# An antibody interface for UPF0251 protein FF125_09160

The site on UPF0251 protein FF125_09160, from Bacteroidota, mixes exposed leucine, valine and methionine side chains with lysines and glutamates. A binder has to cover the greasy surface while leaving the neighbouring charges with either a partner or access to water. All structures and binding outcomes here are computed, not measured.

Target sequence, possibly a single domain: MARPEKNRKILQPPIMKGFKPYGIPRCKLKTVQLTLEEYESIRLVNYKMLQQKEAAVLMEISRPTLTRIYNKALKTITKAFVEGKAIEIEGGNYELDKEWYRCKNCNNLVEGEKDKVMCTSKDKFCSREHKI

Starting antibody Fv: VH: QVQLTESGPGLVAPSQSLSITCTVSGFSLSDYDLHWVRQPPGKGLEWLVVIEWGGDEHYNSALKSRLSISKDNSKSQVFLKMNSLQTDDTAMYYCARSGSRFYWGQGTTLTVSS VL: DIELTQSPATLSVTPGDSVSLSCRASQSVGFDLHWYQQKSHESPRLLIKYVLFRESGIPSRFSGSGSGTDFTLSINSVETEDFGMYFCQQEGTPPKTFGGGTKLEIK

Predicted starting complex, target first:
């Protein structure tokens, strides 16, 4: 690559750190890494059903860059699925659009310091103790 | 070629049940979520329920005790049932497909009157 | 449930005017907000999905902006066919909810 990669905008972080397969002994478990921008590309294109060009707009990158990230995400997920590997969601060249927190009780995501989200595990609002 | 068509009873007495059907064409119900939305005369839209492509159901919490949704993929039909109808359930009832492109049916009118 | 508050309730304009319609959410919905148009005796018509993206066949005079809790639908140079009701709808958190609407009418 002739220049440094730009940070990719992430609109919403994942609610968990990854996945582990069932039926694989822990001592044999290997891991693949799915970066944050790779996760986001799958979330926008496959979960939100946006076109790749629309997802690229939201992530503030070119469509060819989105396509490269997206295709690598698919390869990584497929490898984990077929080979029985864990997926760790971490790393990459990204910036979060806003500050995000994870509720320690119900694991809900909370956007910013003033968003009020009702905790599904307690009869009160979600905590902001775990900044993402 | 995507089409959604609602059909229902038109007029129902209070305390009875509503059963309406959304018949779809141009896509598979195993690939897309289907929603029911209603609109009382001269008022805004009220989302009722969705059945997701994978079969999960989510209901408007205010109406959950009276609503059920189901589908038959082989017949390309989605069914809405609402129990214990009252006059304020009078509305136009729409089915809609969300996804990469949104589609709405033309709606079917339900009048709840004695 | 997330409440969507639309303002103004009614907007009276002359064809050719440019207008902005507001939608405010009771908590953040990120970019998961859509705009619909509904003319008398018709089903709703999707205008803009995910704040920014015009649906196929929607004129370029319609545009959307905002994020989080504050959203705007802009109509540049209103045409006579644009008069009717406009609704915002969120899909960030179930149940999906609609705003109360803004009526765009001829002055």
């Amino acid at each position: 690559m002739a220049r440094p990669e730009k940070n990719r905008k992430i609109l919403q972080p994942p609610i968990m750190k990854g996945f582990k397969p069932y039926g694989i002994p822990r001592c044999k478990l290997k891991t693949v890494q799915l970066t944050l921008e790779e996760y986001e590309s799958i979330r926008l294109v496959n979960y939100k059903m946006l076109q790749q060009k629309e997802a690229a707009v939201l992530m503030e990158i070119s469509r060819p860059t989105l396509t490269r990230i997206y295709n690598k995400a698919l390869k990584t997920i497929t490898k984990a699925f077929v080979e029985g590997k864990a997926i760790e969601i971490e790393g990459g060249n990204y910036e979060l659009d806003k500050e995000w927190y994870r509720c320690k009780n119900c694991n809900n995501l909370v956007e910013g310091e003033k968003d009020k989200v009702m905790c599904t595990s307690k009869d009160k609002f979600c905590s902001r103790e775990h900044k993402i | 070629q995507v089409q959604l068509t609602e059909s229902g009873p038109g007029l129902v007495a209070p305390s009875q049940s509503l059963s309406i059907t959304c018949t779809v064409s141009g896509f598979s119900l195993s690939d897309y979520d289907l929603h029911w939305v209603r609109q009382p005369p001269g008022k805004g839209l009220e989302w009722l329920v969705v059945i997701e492509w994978g079969g999960d159901e989510h209901y408007n919490s205010a109406l959950k005790s009276r609503l059920s949704i189901s589908k038959d993929n082989s017949k390309s039909q989605v069914f809405l049932k609402m129990n214990s109808l009252q006059t304020d359930d009078t509305a136009m009832y729409y089915c809609a497909r969300s996804g990469s492109r949104f589609y709405w049916g033309q709606g079917t009118t339900l009048t709840v009157s004695s | 449930d997330i409440e969507l508050t639309q303002s103004p309730a009614t907007l009276s304009v002359t064809p050719g005017d440019s207008v902005s319609l507001s939608c405010r959410a009771s908590q953040s919905v990120g970019f998961d907000l859509h705009w619909y148009q509904q003319k008398s005796h018709e089903s709703p018509r999707l205008l803009i999905k995910y704040v920014l993206f015009r649906e196929s066949g929607i004129p370029s005079r319609f545009s959307g902006s905002g994020s989080g809790t504050d959203f705007t639908l802009s109509i540049n140079s209103v045409e006579t066919e644009d008069f009717g009701m406009y609704f915002c709808q969120q899909e960030g958190t179930p149940p999906k909810t609609f705003g109360g609407g803004t009526k765009l009418e001829i002055k």

Heavy- and light-chain residues carry the prefixes H: and L:, and unprefixed residues belong to the target. Numbering is sequential along each chain. Each candidate is compared with its parent, the best design up to that point.

The light chain makes most of the starting contacts, including salt bridges from L:Asp32 to Lys48 and from framework L:Lys49 to Glu54. The heavy chain rests against Met49 through H:Tyr32 and H:Ser100.

## CDR-L2 and the Leu58 helix

In the presence of L:Phe53→Lys, predicted binding appears greatly diminished. The phenylalanine lies against Leu50, Glu54, Val57 and Leu58, whereas the lysine candidate has no reliable modelled pose. Although Glu54 offers an opposite charge, the patch is mostly nonpolar and probably suits a charged tip poorly.

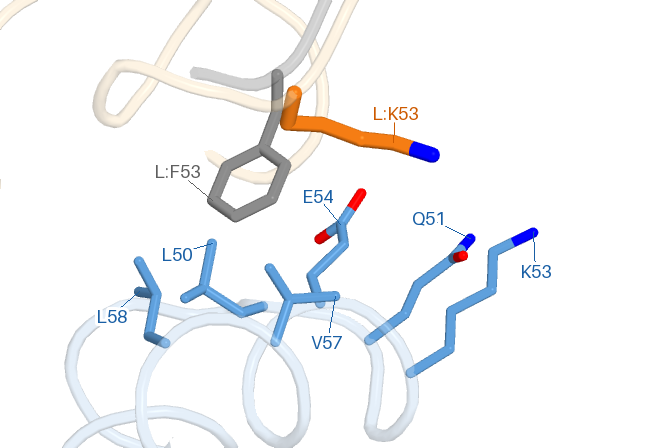
L:Phe53→Lys near Leu50, Glu54, Val57 and Leu58, with the old side chain gray, the new one orange and target residues blue. The close-ups each come from a single predicted structure, whose polar contacts are dashed; the text counts only contacts that most of the models share.

After L:Phe53→Tyr, the predicted affinity is far lower. Only a hydroxyl is added, yet the complex can no longer be placed with confidence. The ring's tip may sit where there is no room or hydrogen-bond partner for it.

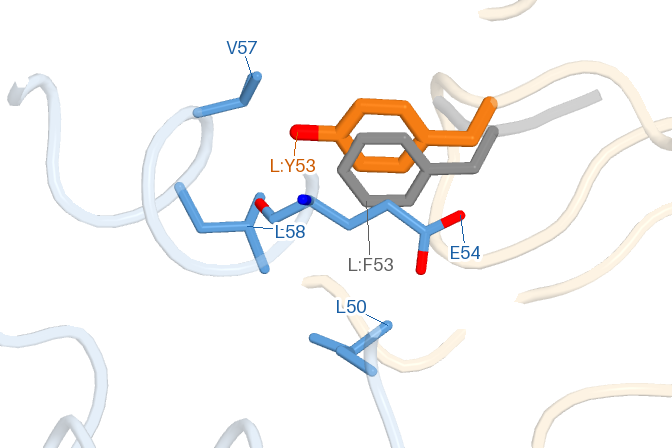
L:Phe53→Tyr, laid onto the parent's pose, with Leu50, Glu54, Val57 and Leu58.

## The surface around Leu11 and Lys48

Carrying L:Phe31→Tyr in CDR-L1, the binder is essentially unchanged in predicted binding. Both rings contact Leu11 and Leu58, so this position seems to accommodate a hydroxyl without profiting from it. The parent keeps phenylalanine.

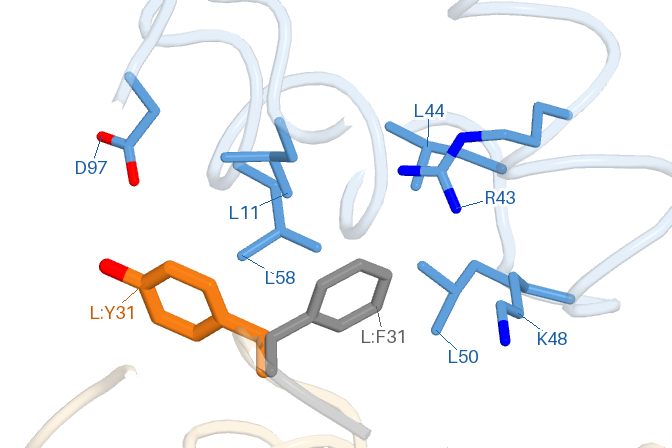
L:Phe31→Tyr with Leu11, Leu58 and surrounding target residues.

If we introduce L:Asp32→Lys with L:Tyr50→Phe, we see much looser predicted binding. In the parent, CDR-L1's aspartate pairs with Lys48, while CDR-L2's tyrosine hydrogen-bonds to the Lys48 backbone and lies against Lys48 and Leu50. The candidate has no dependable pose. Putting a positive charge opposite Lys48 is a plausible cause, but the loss of the hydroxyl cannot be separated from it.

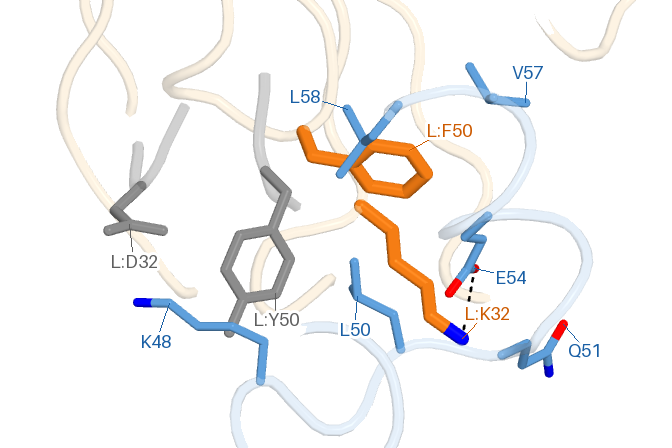
L:Asp32→Lys and L:Tyr50→Phe near Lys48 and Leu50.

With H:Ser100→Met and L:Phe31→Glu present, computed binding appears sharply diminished, and no trustworthy pose remains. The glutamate puts a carboxylate where a ring covered Leu11 and Leu58, and the methionine adds bulk in CDR-H3 beside Met49. Either could be responsible.

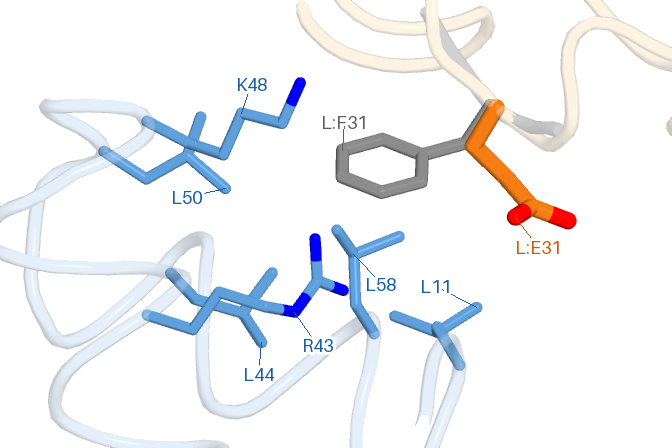
L:Phe31→Glu near Leu11, Lys48 and Leu58.

After L:Ser28→Tyr in CDR-L1, the expected affinity is about the same. Serine hydrogen-bonds to Glu111 and makes a backbone hydrogen bond with Asp115; tyrosine instead bonds to Asp97 and leans on Lys98. The salt bridge from L:Lys49 to Glu54 also disappears. Gains and losses apparently balance, and serine stays.

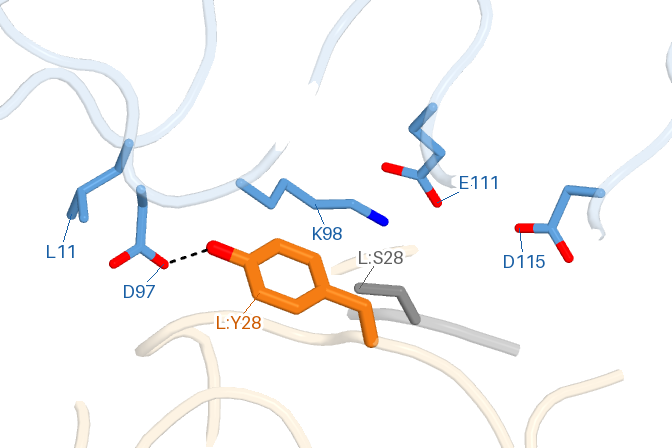
L:Ser28→Tyr with Asp97, Lys98, Glu111 and Asp115.

Carrying L:Tyr50→Leu, the binder is predicted to be impaired. Leucine still reaches Leu50 but gives up both the packing against Lys48 and the hydrogen bond to its backbone. A broad ring probably covers the lysine's hydrocarbon stem better than a short, branched side chain does.

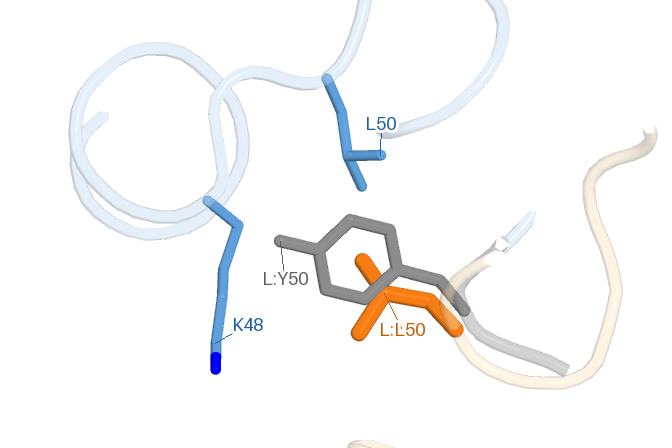
L:Tyr50→Leu with Lys48 and Leu50.

## The Trp100 patch and neighbouring loops

If we introduce L:Gly30→Ile in CDR-L1, we see tighter predicted binding. Glycine only grazes Glu111, while isoleucine settles against Leu11, Gln12 and Trp100. It likely buries nonpolar surface that glycine leaves uncovered. This candidate becomes the parent.

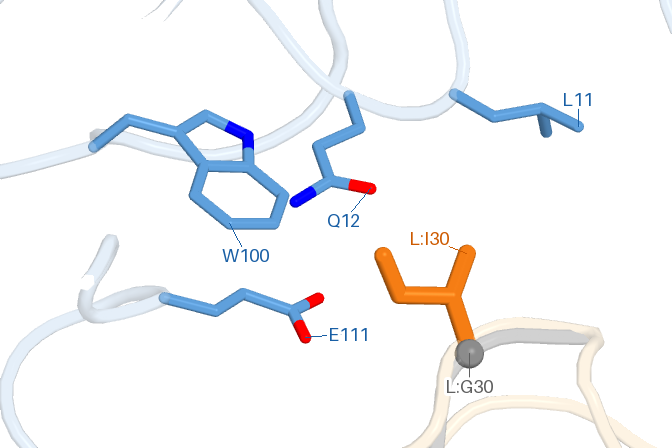
L:Gly30→Ile with Leu11, Gln12, Trp100 and Glu111.

In the presence of L:Ile30→Tyr, modelled binding appears greatly diminished. Tyrosine keeps Trp100 and both packs against and hydrogen-bonds to Glu111, but leaves Leu11 and Gln12. Elsewhere, L:Ser28 loses its backbone bond with Asp115, and L:Phe53 loses Leu50. The larger ring seems to shift the interface at a cost that its new hydrogen bond does not repay.

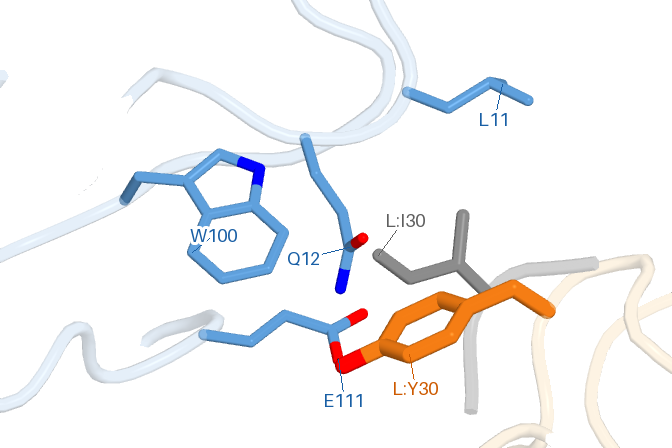
L:Ile30→Tyr with Leu11, Gln12, Trp100 and Glu111.

After L:Leu52→Ile in CDR-L2, the computed affinity is much the same. Either isomer only brushes Val57 and Leu58, so moving the branch point probably matters little. Leucine is retained.

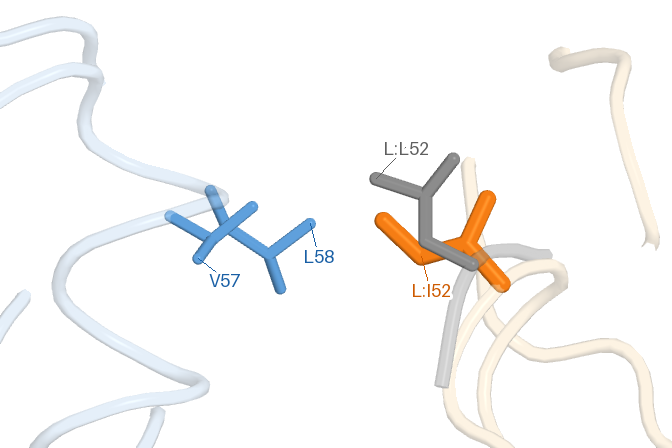
L:Leu52→Ile beside Val57 and Leu58.

Carrying H:Gly99→Lys in CDR-H3 together with L:Ile30→Tyr, the binder is impaired in predicted binding. Lysine lies against Met49, which glycine hardly reaches, and L:Glu91 gains a salt bridge to Lys48. Tyrosine contacts Gln12 and Trp100 but not Leu11, and the L:Ser28 bond with Asp115 is lost again. The drop is smaller than with tyrosine alone, suggesting that the lysine partly compensates.

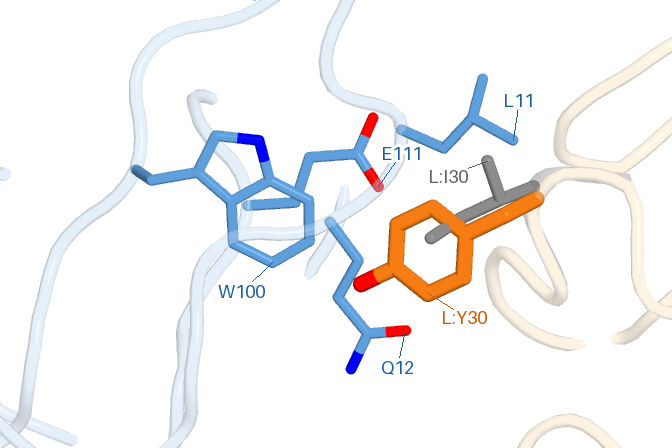
L:Ile30→Tyr, from the double substitution, with Leu11, Gln12, Trp100 and Glu111.

If we introduce L:Phe31→Tyr next to L:Ile30, we see steady predicted binding. The ring again covers Leu11 and Leu58, and the hydroxyl adds no evident contact. Phenylalanine stays.

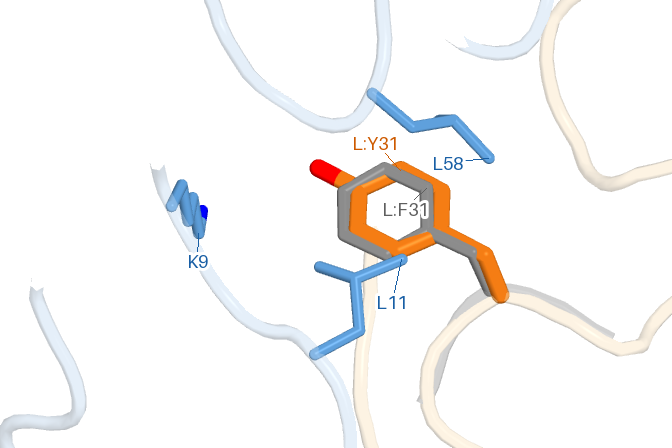
L:Phe31→Tyr with Lys9, Leu11 and Leu58.

## Met49 and the adjoining helix

With L:Phe53→Tyr present in the L:Ile30 parent, predicted binding appears severely diminished. The arrangement on Leu50, Glu54, Val57 and Leu58 again gives way to an uncertain pose, so the added packing in CDR-L1 does not seem to offset the hydroxyl.

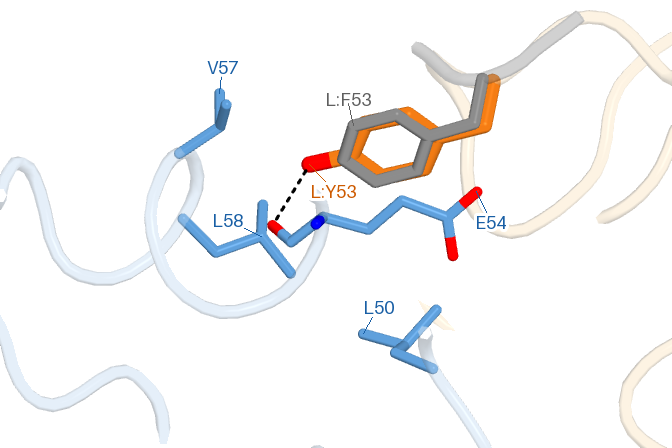
L:Phe53→Tyr with Leu50, Glu54, Val57 and Leu58.

After H:Gly99→Arg, the predicted affinity is higher. Arginine packs against Met49 where glycine made only a glancing contact, and L:Glu91 forms a salt bridge with Lys48. Lysine produced the same contacts, which suggests that a long side chain matters more than the particular group at its tip. This candidate becomes the parent.

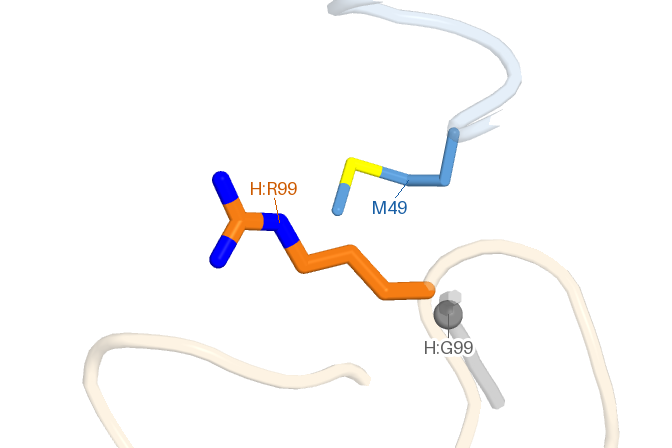
H:Gly99→Arg beside Met49, with the parent laid onto the new pose.

Carrying L:Tyr50→Arg and L:Phe53→Tyr, the binder is heavily impaired in computed binding. Both parent rings contact Leu50, and the candidate yields no credible pose. Arginine could repel Lys48, but L:Tyr53 alone has a similar effect in earlier parents, so arginine's share is unknown.

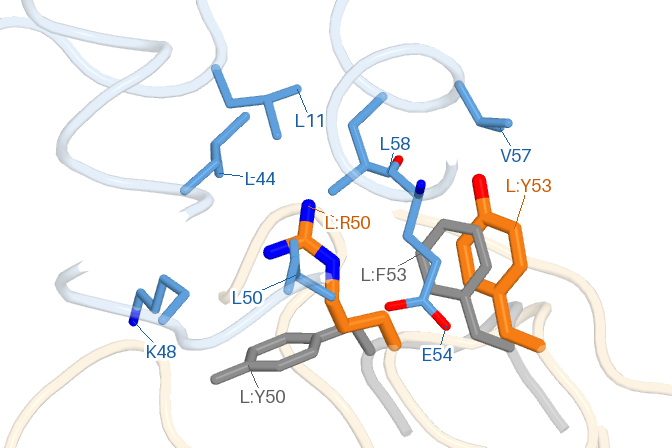
L:Tyr50→Arg and L:Phe53→Tyr, laid onto the parent's pose, near Lys48, Leu50, Glu54 and Leu58.

If we introduce L:Tyr50→Trp with L:Thr93→Asn in CDR-L3, we see roughly steady predicted binding. Tryptophan covers Lys48 and Leu50 without the backbone hydrogen bond, and asparagine skims Tyr47 where threonine had no lasting contact. L:Ile30 regains contact with Leu11, while L:Phe53 loses Leu50 and the L:Glu91 salt bridge opens. Set beside the leucine result, this hints that covering Lys48 matters more than the hydrogen bond. Neither substitution is kept.

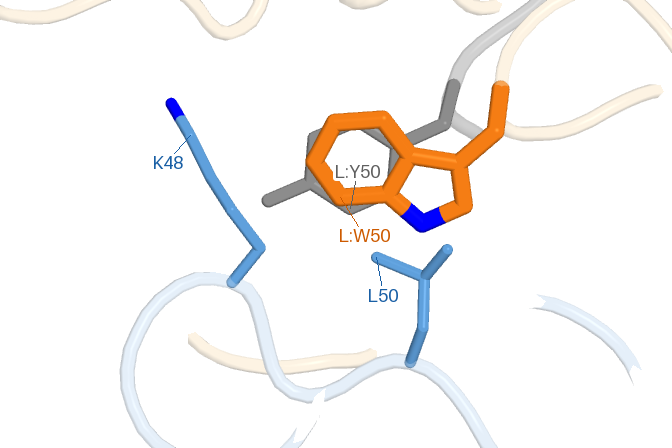
L:Tyr50→Trp with Lys48 and Leu50.

In the presence of H:Arg99→Gln and L:Phe53→Leu, predicted binding appears enhanced. Glutamine stays on Met49, and leucine keeps phenylalanine's contacts with Leu50, Glu54, Val57 and Leu58. H:Tyr32 returns to Met49 and L:Leu52 now packs against Leu58. However, the L:Tyr50 hydrogen bond and the L:Glu91 salt bridge are lost, and L:Glu55 approaches the like-charged Glu54. Closer nonpolar packing may outweigh those costs, though neither substitution can be credited alone. Both are carried forward.

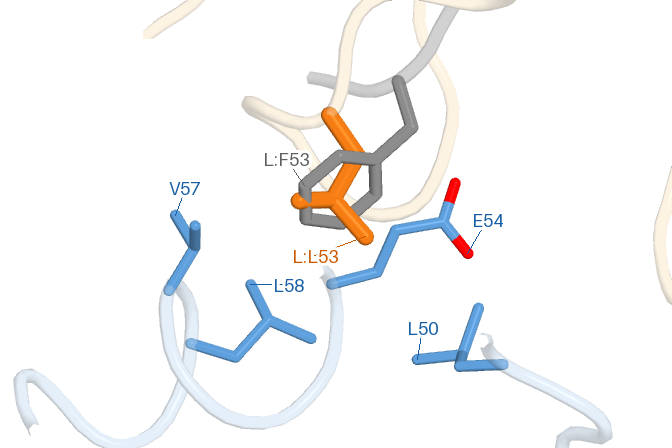
L:Phe53→Leu with Leu50, Glu54, Val57 and Leu58.

## The whole interface

The best design combines L:Gly30→Ile, L:Phe53→Leu and H:Gly99→Gln. It is predicted to bind far better than the starting antibody, with a confidently modelled interface.

Its sequence: VH: QVQLTESGPGLVAPSQSLSITCTVSGFSLSDYDLHWVRQPPGKGLEWLVVIEWGGDEHYNSALKSRLSISKDNSKSQVFLKMNSLQTDDTAMYYCARSQSRFYWGQGTTLTVSS VL: DIELTQSPATLSVTPGDSVSLSCRASQSVIFDLHWYQQKSHESPRLLIKYVLLRESGIPSRFSGSGSGTDFTLSINSVETEDFGMYFCQQEGTPPKTFGGGTKLEIK

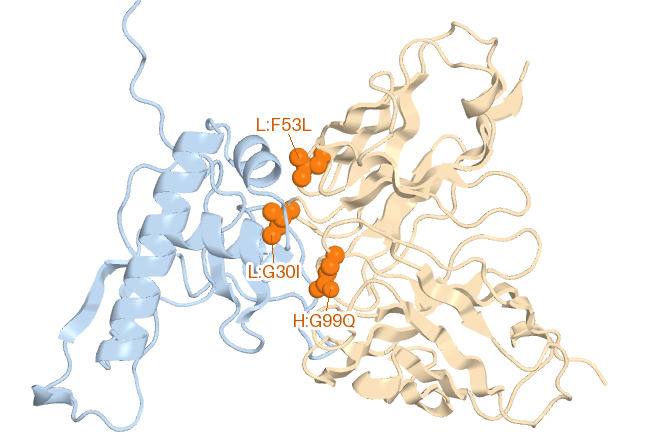
The final complex, with the target pale blue, the binder pale orange and side chains that differ from the start shown as orange spheres.

## What the target wants

The predictions favor nonpolar coverage, chiefly from CDR-L1 and CDR-L2. L:53 suits a hydrophobic side chain without a polar tip over Leu50, Val57 and Leu58, either phenylalanine or, as tested alongside H:Gln99, leucine. L:30 favors isoleucine against Gln12 and Trp100. L:31 accepts phenylalanine or tyrosine on Leu11 and Leu58, and L:50 appears to need a broad ring across Lys48 and Leu50. At H:99, a side chain long enough to lie along Met49 is favored, and it need not be charged.

Around that core, the best model keeps the salt bridges from L:Asp32 to Lys48 and from L:Lys49 to Glu54. At the rim, L:Ser28 bonds with Glu111 and Asp115, while L:Gln27 rests on Val117 and hydrogen-bonds to the Met118 backbone.

The predictions argue against lysine or tyrosine at L:53, tyrosine at L:30 and leucine at L:50. Glutamate at L:31, methionine at H:100, lysine at L:32 and phenylalanine or arginine at L:50 appear only in unfavorable pairs, so their individual effects remain open. The charged ones deserve particular caution, because they would cover leucines or face Lys48.